Substitutions in a minibinder against Pseudomonas RelE toxin

Target, the addiction module toxin RelE: MSDIYIRYTDLAQSSLEDQVEHLSLYQDFTQAMLRVSNLIDTIQDKLLSAPLGYPISPQLSDLGVLHYRELNTDGYRVFYEIVEADNAIVVKLVLGSKQSVESALIRYCLLQPI

Starting minibinder, 70 residues: SEELERQILAALAFARRYYDALDAGIRRIDAEDENPERNDEWSALVAKLGLLQAIIDKLEEQLEEVRRRQ

A model of the two together, with the target as the first chain:
């Protein structure tokens, strides 16, 4: 299927908002906002170019979540899955490089059966 | 506090302008594509628009708080 598309879950959106808020503690708000906006562009480019090009997440696999892949880019970890029935790339969560996946699962309740 | 209010207003002005540009892009695709939800440009614009809306909401709350304290 050549017409794969990307969608973002509500949790993914919330985690992106959290990244802007976090960056705004250390830099100008406009710069923080643009950095996360550029990250969205990078996510689009990399995932649409290679939907299966990134490995199953070792960190989530250690916690029993076996279907999510992990893109590491620009100091962020982007967790996503391929939903073949819908021909969709579904972005589930975006974390900074220093955030714990375990803590994120506790905070965001990442395990969503669909 | 007056300096903080000015910074918030500048950030809001930028965020609202960027929001309008993203919204214009979405409207264009909605008008021209029968299935915009499967358009990769559309999905990027929508994700960014949601981000900007949340940020604008937070900035408006902060502005209200700063004005209440003054």
């Amino acid at each position: 299927m050549s017409d794969i598309y990307i969608r973002y879950t509500d949790l993914a959106q919330s985690s992106l908002e959290d990244q802007v808020e976090h960056l705004s503690l250390y830099q100008d708000f406009t710069q923080a906002m643009l950095r996360v906006s550029n990250l969205i562009d990078t996510i689009q480019d990399k995932l649409l170019s290679a939907p299966l090009g990134y490995p199953i997440s070792p960190q989530l696999s250690d916690l029993g979540v076996l279907h999510y892949r992990e893109l590491n880019t620009d100091g962020y970890r982007v967790f996503y899955e391929i939903v073949e029935a819908d021909n969709a790339i579904v972005v589930k969560l975006v974390l900074g490089s220093k955030q714990s996946v375990e803590s994120a699962l506790i905070r965001y309740c990442l395990l969503q059966p669909i | 506090s007056e300096e903080l209010e000015r910074q918030i207003l500048a950030a809001l002005a930028f965020a609202r302008r960027y929001y309008d540009a993203l919204d214009a892009g979405i409207r264009r695709i909605d008008a021209e594509d029968e299935n915009p939800e499967r358009n990769d440009e559309w999905s990027a614009l929508v994700a960014k628009l949601g981000l900007l809306q949340a940020i604008i909401d937070k900035l408006e709350e902060q502005l209200e708080e700063v004005r209440r304290r003054q």

The site on RelE is mostly helical. Nonpolar target residues, including V20, F29, M33 and I40, are bordered by polar ones such as E21, S37, D41 and Q44, and a strand contributes Y5, I6 and Y8. The binder meets this surface with helix 2, part of helix 1 and a loop.

Every structure here, like every gain, loss or neutral effect, is a computational estimate and not a measurement. Each variant is built on the best design so far, called the reference, and compared with it.

1. F14A, in binder helix 1, is predicted to be harmless. The phenylalanine lies against target T30, M33 and L34, whereas alanine only grazes T30. Elsewhere, binder R38 gains a hydrogen bond to target S2. The ring appears dispensable despite its contacts, but removing it brings no advantage, so F14 stays.

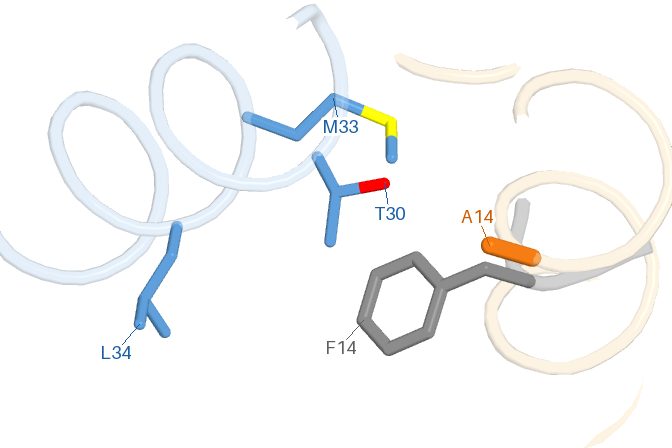
F14A beside target T30, M33 and L34, with the old side chain in gray, the new one in orange and target residues in blue. The close-ups each come from a single predicted structure, whose polar contacts are dashed; a bond that most other predictions lack is treated as absent in the text.

2. L52P, in helix 2, gives a large predicted loss and is discarded. The leucine rests on target M33, but with proline the binder cannot be placed reliably. Proline lacks the backbone NH needed for helical hydrogen bonding and probably distorts the main binding helix.

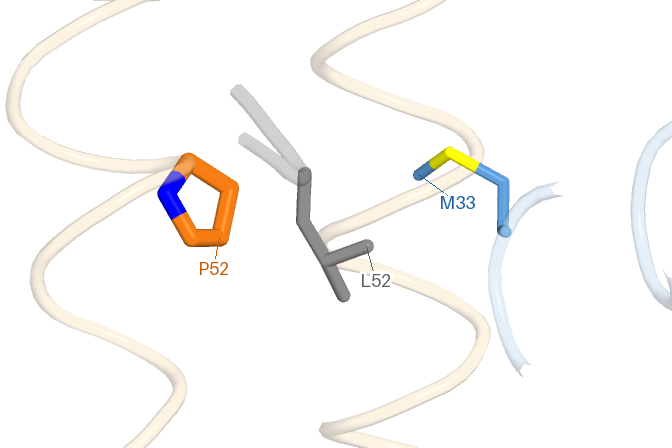
L52P with target M33.

3. S43L scores below the reference and is dropped. The serine, early in helix 2, hydrogen-bonds to target Q44, while the leucine variant has no dependable binding arrangement. A larger side chain without a hydroxyl may be a poor match for this polar spot.

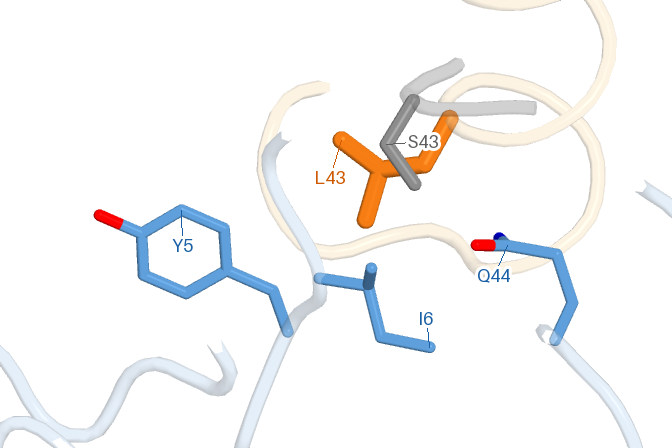
S43L near target Y5, I6 and Q44.

4. L59I scores about level with the reference, which stands. Both isomers contact target F29 from the far end of the helix 2 interface, suggesting that the branching of the side chain matters little here.

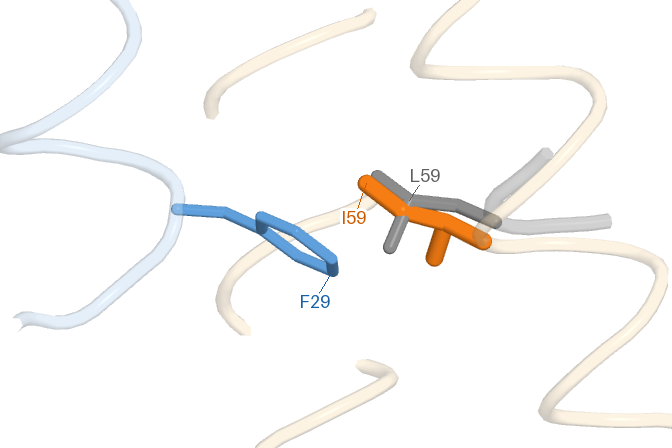
L59I with target F29.

5. D40N brings a large predicted gain and becomes the reference. At the start of helix 2, both residues touch target L48 and hydrogen-bond through their backbone to target Q44. Asparagine adds hydrogen bonds to the backbone of target I4 and I6 and sits against Y5. The likely reason is that its amide both donates and accepts hydrogen bonds, as suits a strand edge, while aspartate's carboxylate only accepts them.

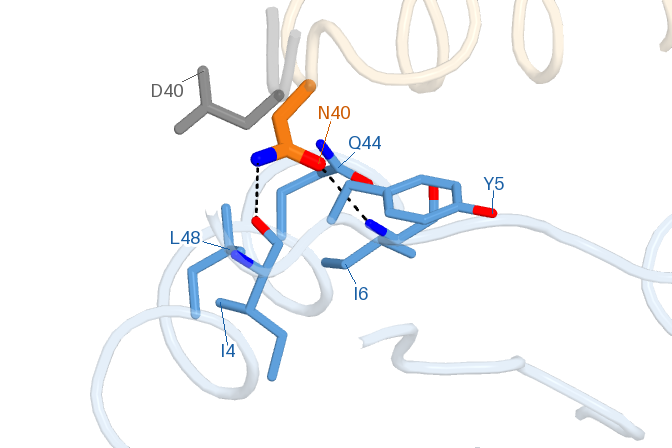
D40N among target I4, Y5, I6, Q44 and L48.

6. N40G is expected to hurt badly, so N40 is retained. Glycine keeps only the backbone hydrogen bond to target Q44. The contacts with the target strand and L48 vanish, as does a salt bridge between binder R38 and target D86. Binder A11 and I55 gain contact with target F29, evidently too little to compensate. This supports a specific role for the amide.

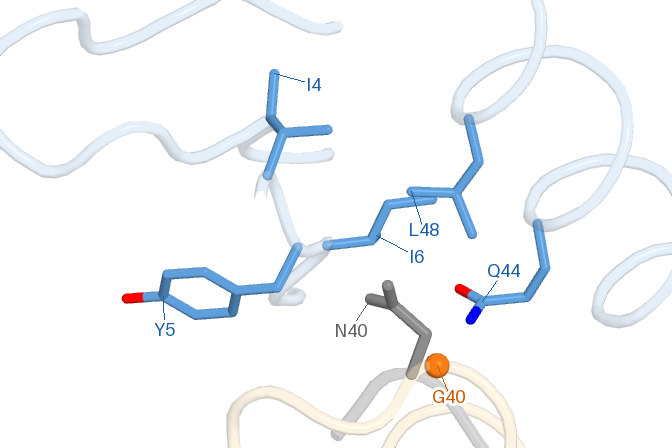
N40G among target I4, Y5, I6, Q44 and L48.

7. L59Y has a neutral predicted effect and is not adopted. Tyrosine leans on target F29 as leucine does, and binder Y18 picks up target M33. With leucine, isoleucine and tyrosine faring alike, the position seems to accept varied bulky side chains.

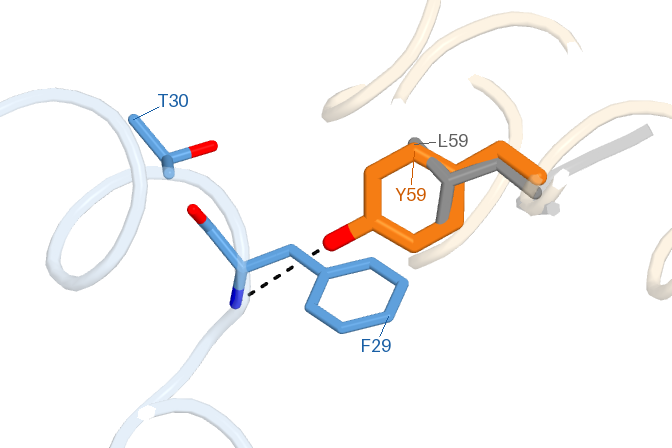
L59Y near target F29 and T30.

8. A44E, in helix 2, is predicted to be harmful, and alanine remains. Glutamate preserves the contact with target Q44 but brings a negative charge close to target D41. Repulsion between the carboxylates plausibly outweighs an added contact between binder I55 and target F29.

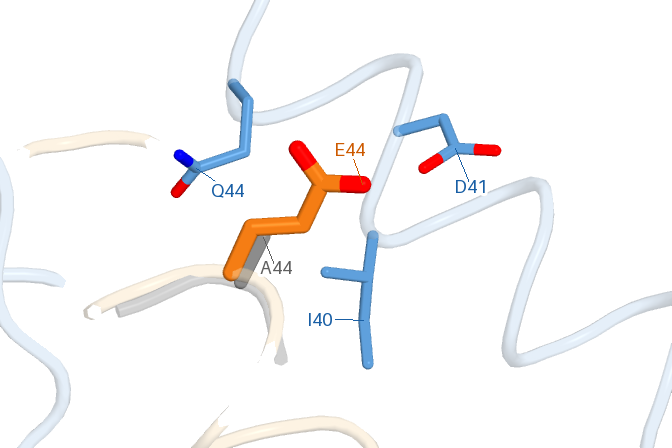
A44E beside target I40, D41 and Q44.

9. K58R makes little difference in silico, leaving the reference unchanged. Either residue forms a salt bridge from helix 2 to target E21, and arginine also lies along that side chain. The shared positive charge probably counts for more than the extra contact.

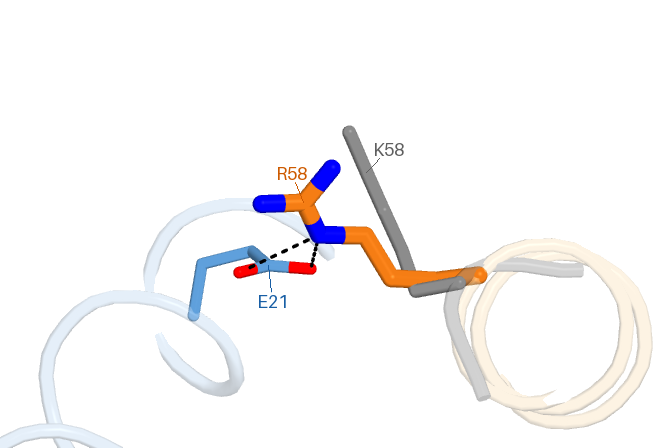
K58R with target E21.

10. I55L is expected neither to help nor to hurt, and is set aside. Isoleucine in helix 2 touches target V20 and M33, and leucine reaches F29 as well. This nonpolar patch appears to accommodate either shape.

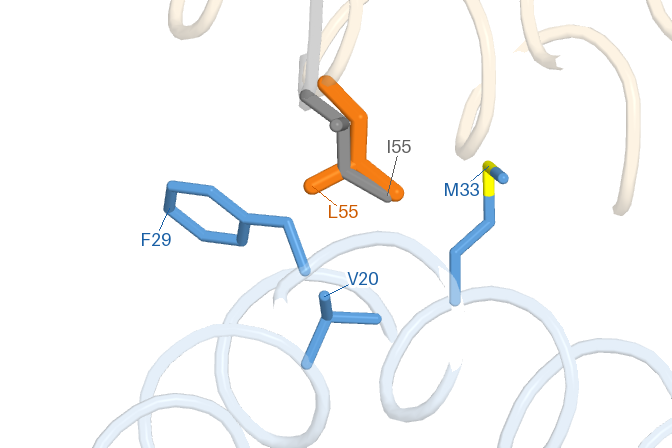
I55L beside target V20, F29 and M33.

11. A47M with I55V scores on a par with the reference, and neither is kept from this variant. Binder A47 touches target Y8 and I40 and makes a backbone hydrogen bond to Q13, whereas methionine simply rests against Y8 and Q13. Valine trades target V20 and M33 for F29. Binder Y18 and L51 gain contact with target M33, while N40 loses its hydrogen bond to target I4. These changes may offset one another.

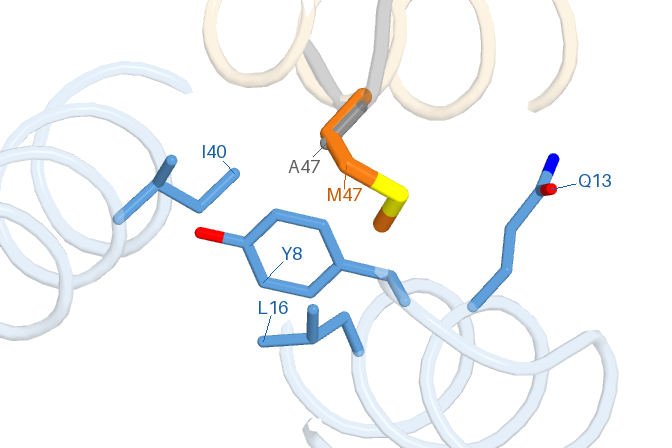
A47M among target Y8, Q13, L16 and I40.

12. S43T with I55V outperforms the reference in silico, and both are carried forward. Binder S43 by now hydrogen-bonds to the backbone of target I6. Threonine preserves that bond and also nestles against I6, plausibly through its added methyl group. Valine retains isoleucine's contacts with target V20 and M33, and a contact with target S37 passes from binder K48 to L51. The contacts point toward threonine as the source of the gain, but neither substitution is tested alone.

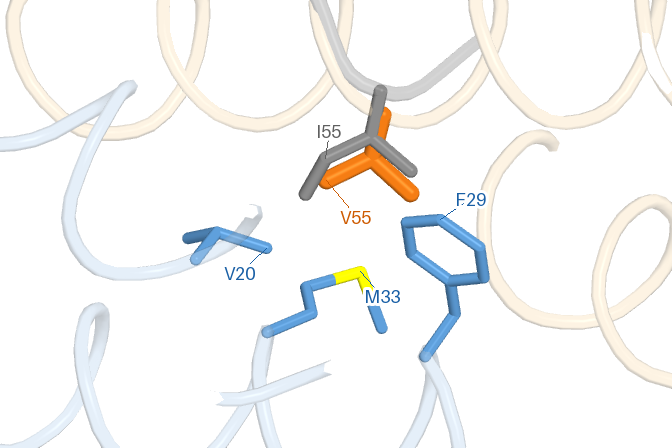
I55V beside target V20, F29 and M33.

13. G50Y with L51D scores far below the reference and is rejected. Binder L51 sits centrally against target E17, V20, V36 and S37, while G50 just brushes Q13 and E17. The variant docks differently, with aspartate at target F29 and tyrosine lacking a consistent partner. Burying a charge near target E17 is probably costly, although the bulk of tyrosine may also contribute.

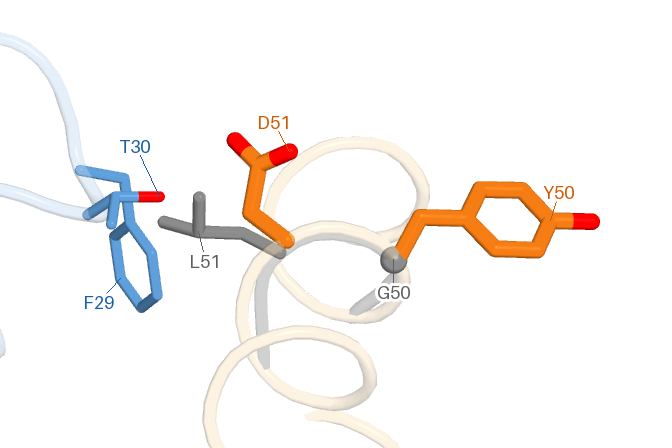
L51D and G50Y near target F29 and T30, with the old binder overlaid on the new pose.

14. L51Q with A54H produces a large predicted loss, so the reference stands. The binder again shifts, and glutamine meets target F29 instead of leucine's partners. Histidine makes no lasting contact, whereas alanine touches target E17. Both displaced variants put a polar residue at binder position 51, which suggests a need for nonpolar packing there, though neither isolates the effect.

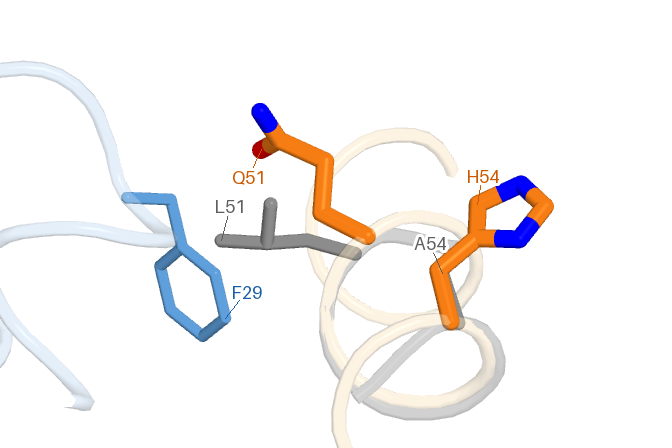
L51Q and A54H near target F29, with the old binder overlaid on the new pose.

15. L52A is predicted to be helpful and joins the reference. Alanine gives up most of leucine's contact with target M33. Meanwhile, binder Y18 gains target L34, binder K48 regains target S37, and binder L51 exchanges target S37 for I40. A smaller side chain may let these neighbors settle more favorably. Since alanine suits helices, the result also suggests that L52P suffers from backbone disruption more than from the missing leucine.

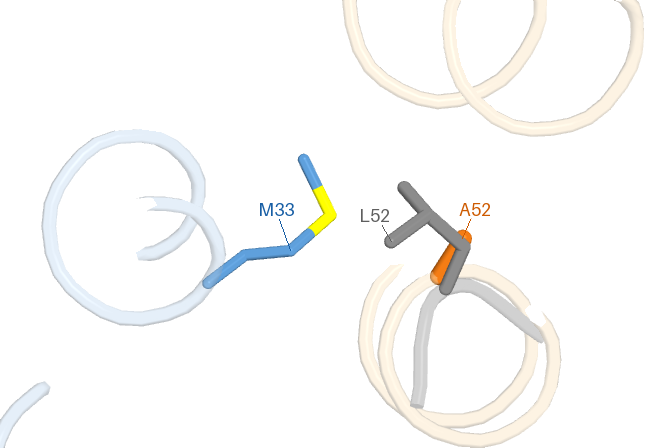
L52A with target M33.

16. E37F, in the binder loop, is predicted to be neutral and is not retained. Both residues only skim target Y5, so the ring seems to find little to engage. Binder T43 gains contact with target Y8, but T43 and R38 lose their hydrogen bonds to the backbone of target I6 and D86, respectively. The contacts do not explain why those losses are tolerated.

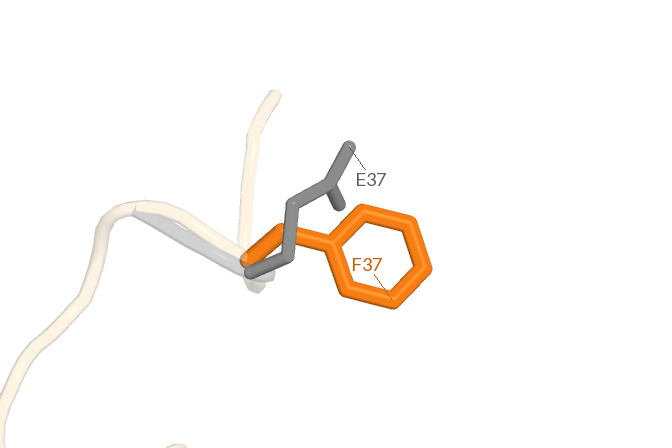
E37F, with no target residue close enough to be drawn.

17. D23E with G50A yields no clear predicted gain or loss, and the reference is unchanged. Neither acid at position 23, in helix 1, engages the target consistently. In helix 2, alanine rests on target Q13, where glycine only grazes Q13 and E17. There appears to be room for a methyl group, without evident benefit.

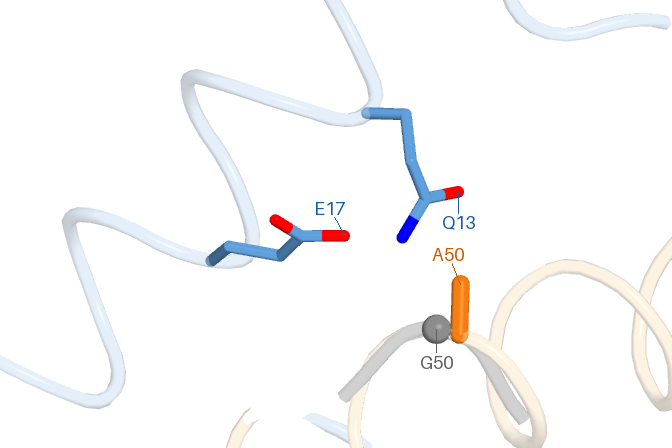
G50A near target Q13 and E17.

The best design overall is variant 15, which carries D40N, S43T, L52A and I55V. It scores far above the start, and its interface is predicted with confidence.

Final sequence: SEELERQILAALAFARRYYDALDAGIRRIDAEDENPERNNEWTALVAKLGLAQAVIDKLEEQLEEVRRRQ

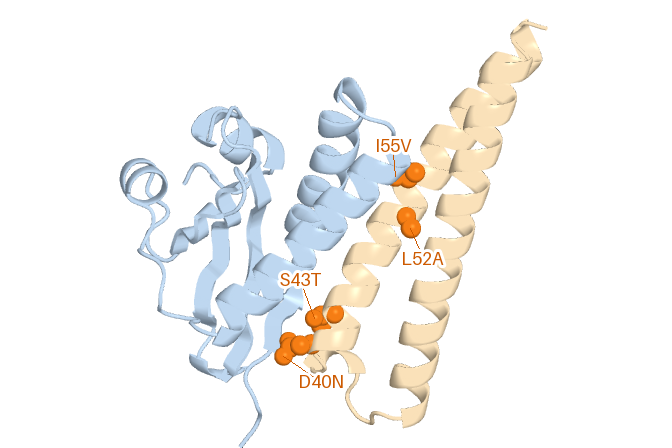
The whole final complex, with the target in pale blue, the binder in pale orange and side chains that differ from the start as orange spheres.

Against this target, the predictions favor a helix that hydrogen-bonds to the strand while covering the adjacent nonpolar surface. The clearest preference is for asparagine at binder position 40, pairing with the backbone of target I4 and I6. A small hydroxyl-bearing residue suits position 43, with threonine favored in combination with V55. Binder L51 fills the center against target L16, V20, V36 and I40, and alanine is preferred beside it at 52.

Around target F29 and M33, binder position 55 accepts several aliphatic residues, and 59 accepts aliphatic or aromatic ones. Positive side chains at binder positions 48 and 58 complement target D41 and E21, and binder Y18 and R38 add polar contacts, although of these four only 58 is varied. The predictions argue against proline within helix 2, aspartate or glycine at 40, leucine at 43, a negative charge at 44 and, probably, polar replacements for L51.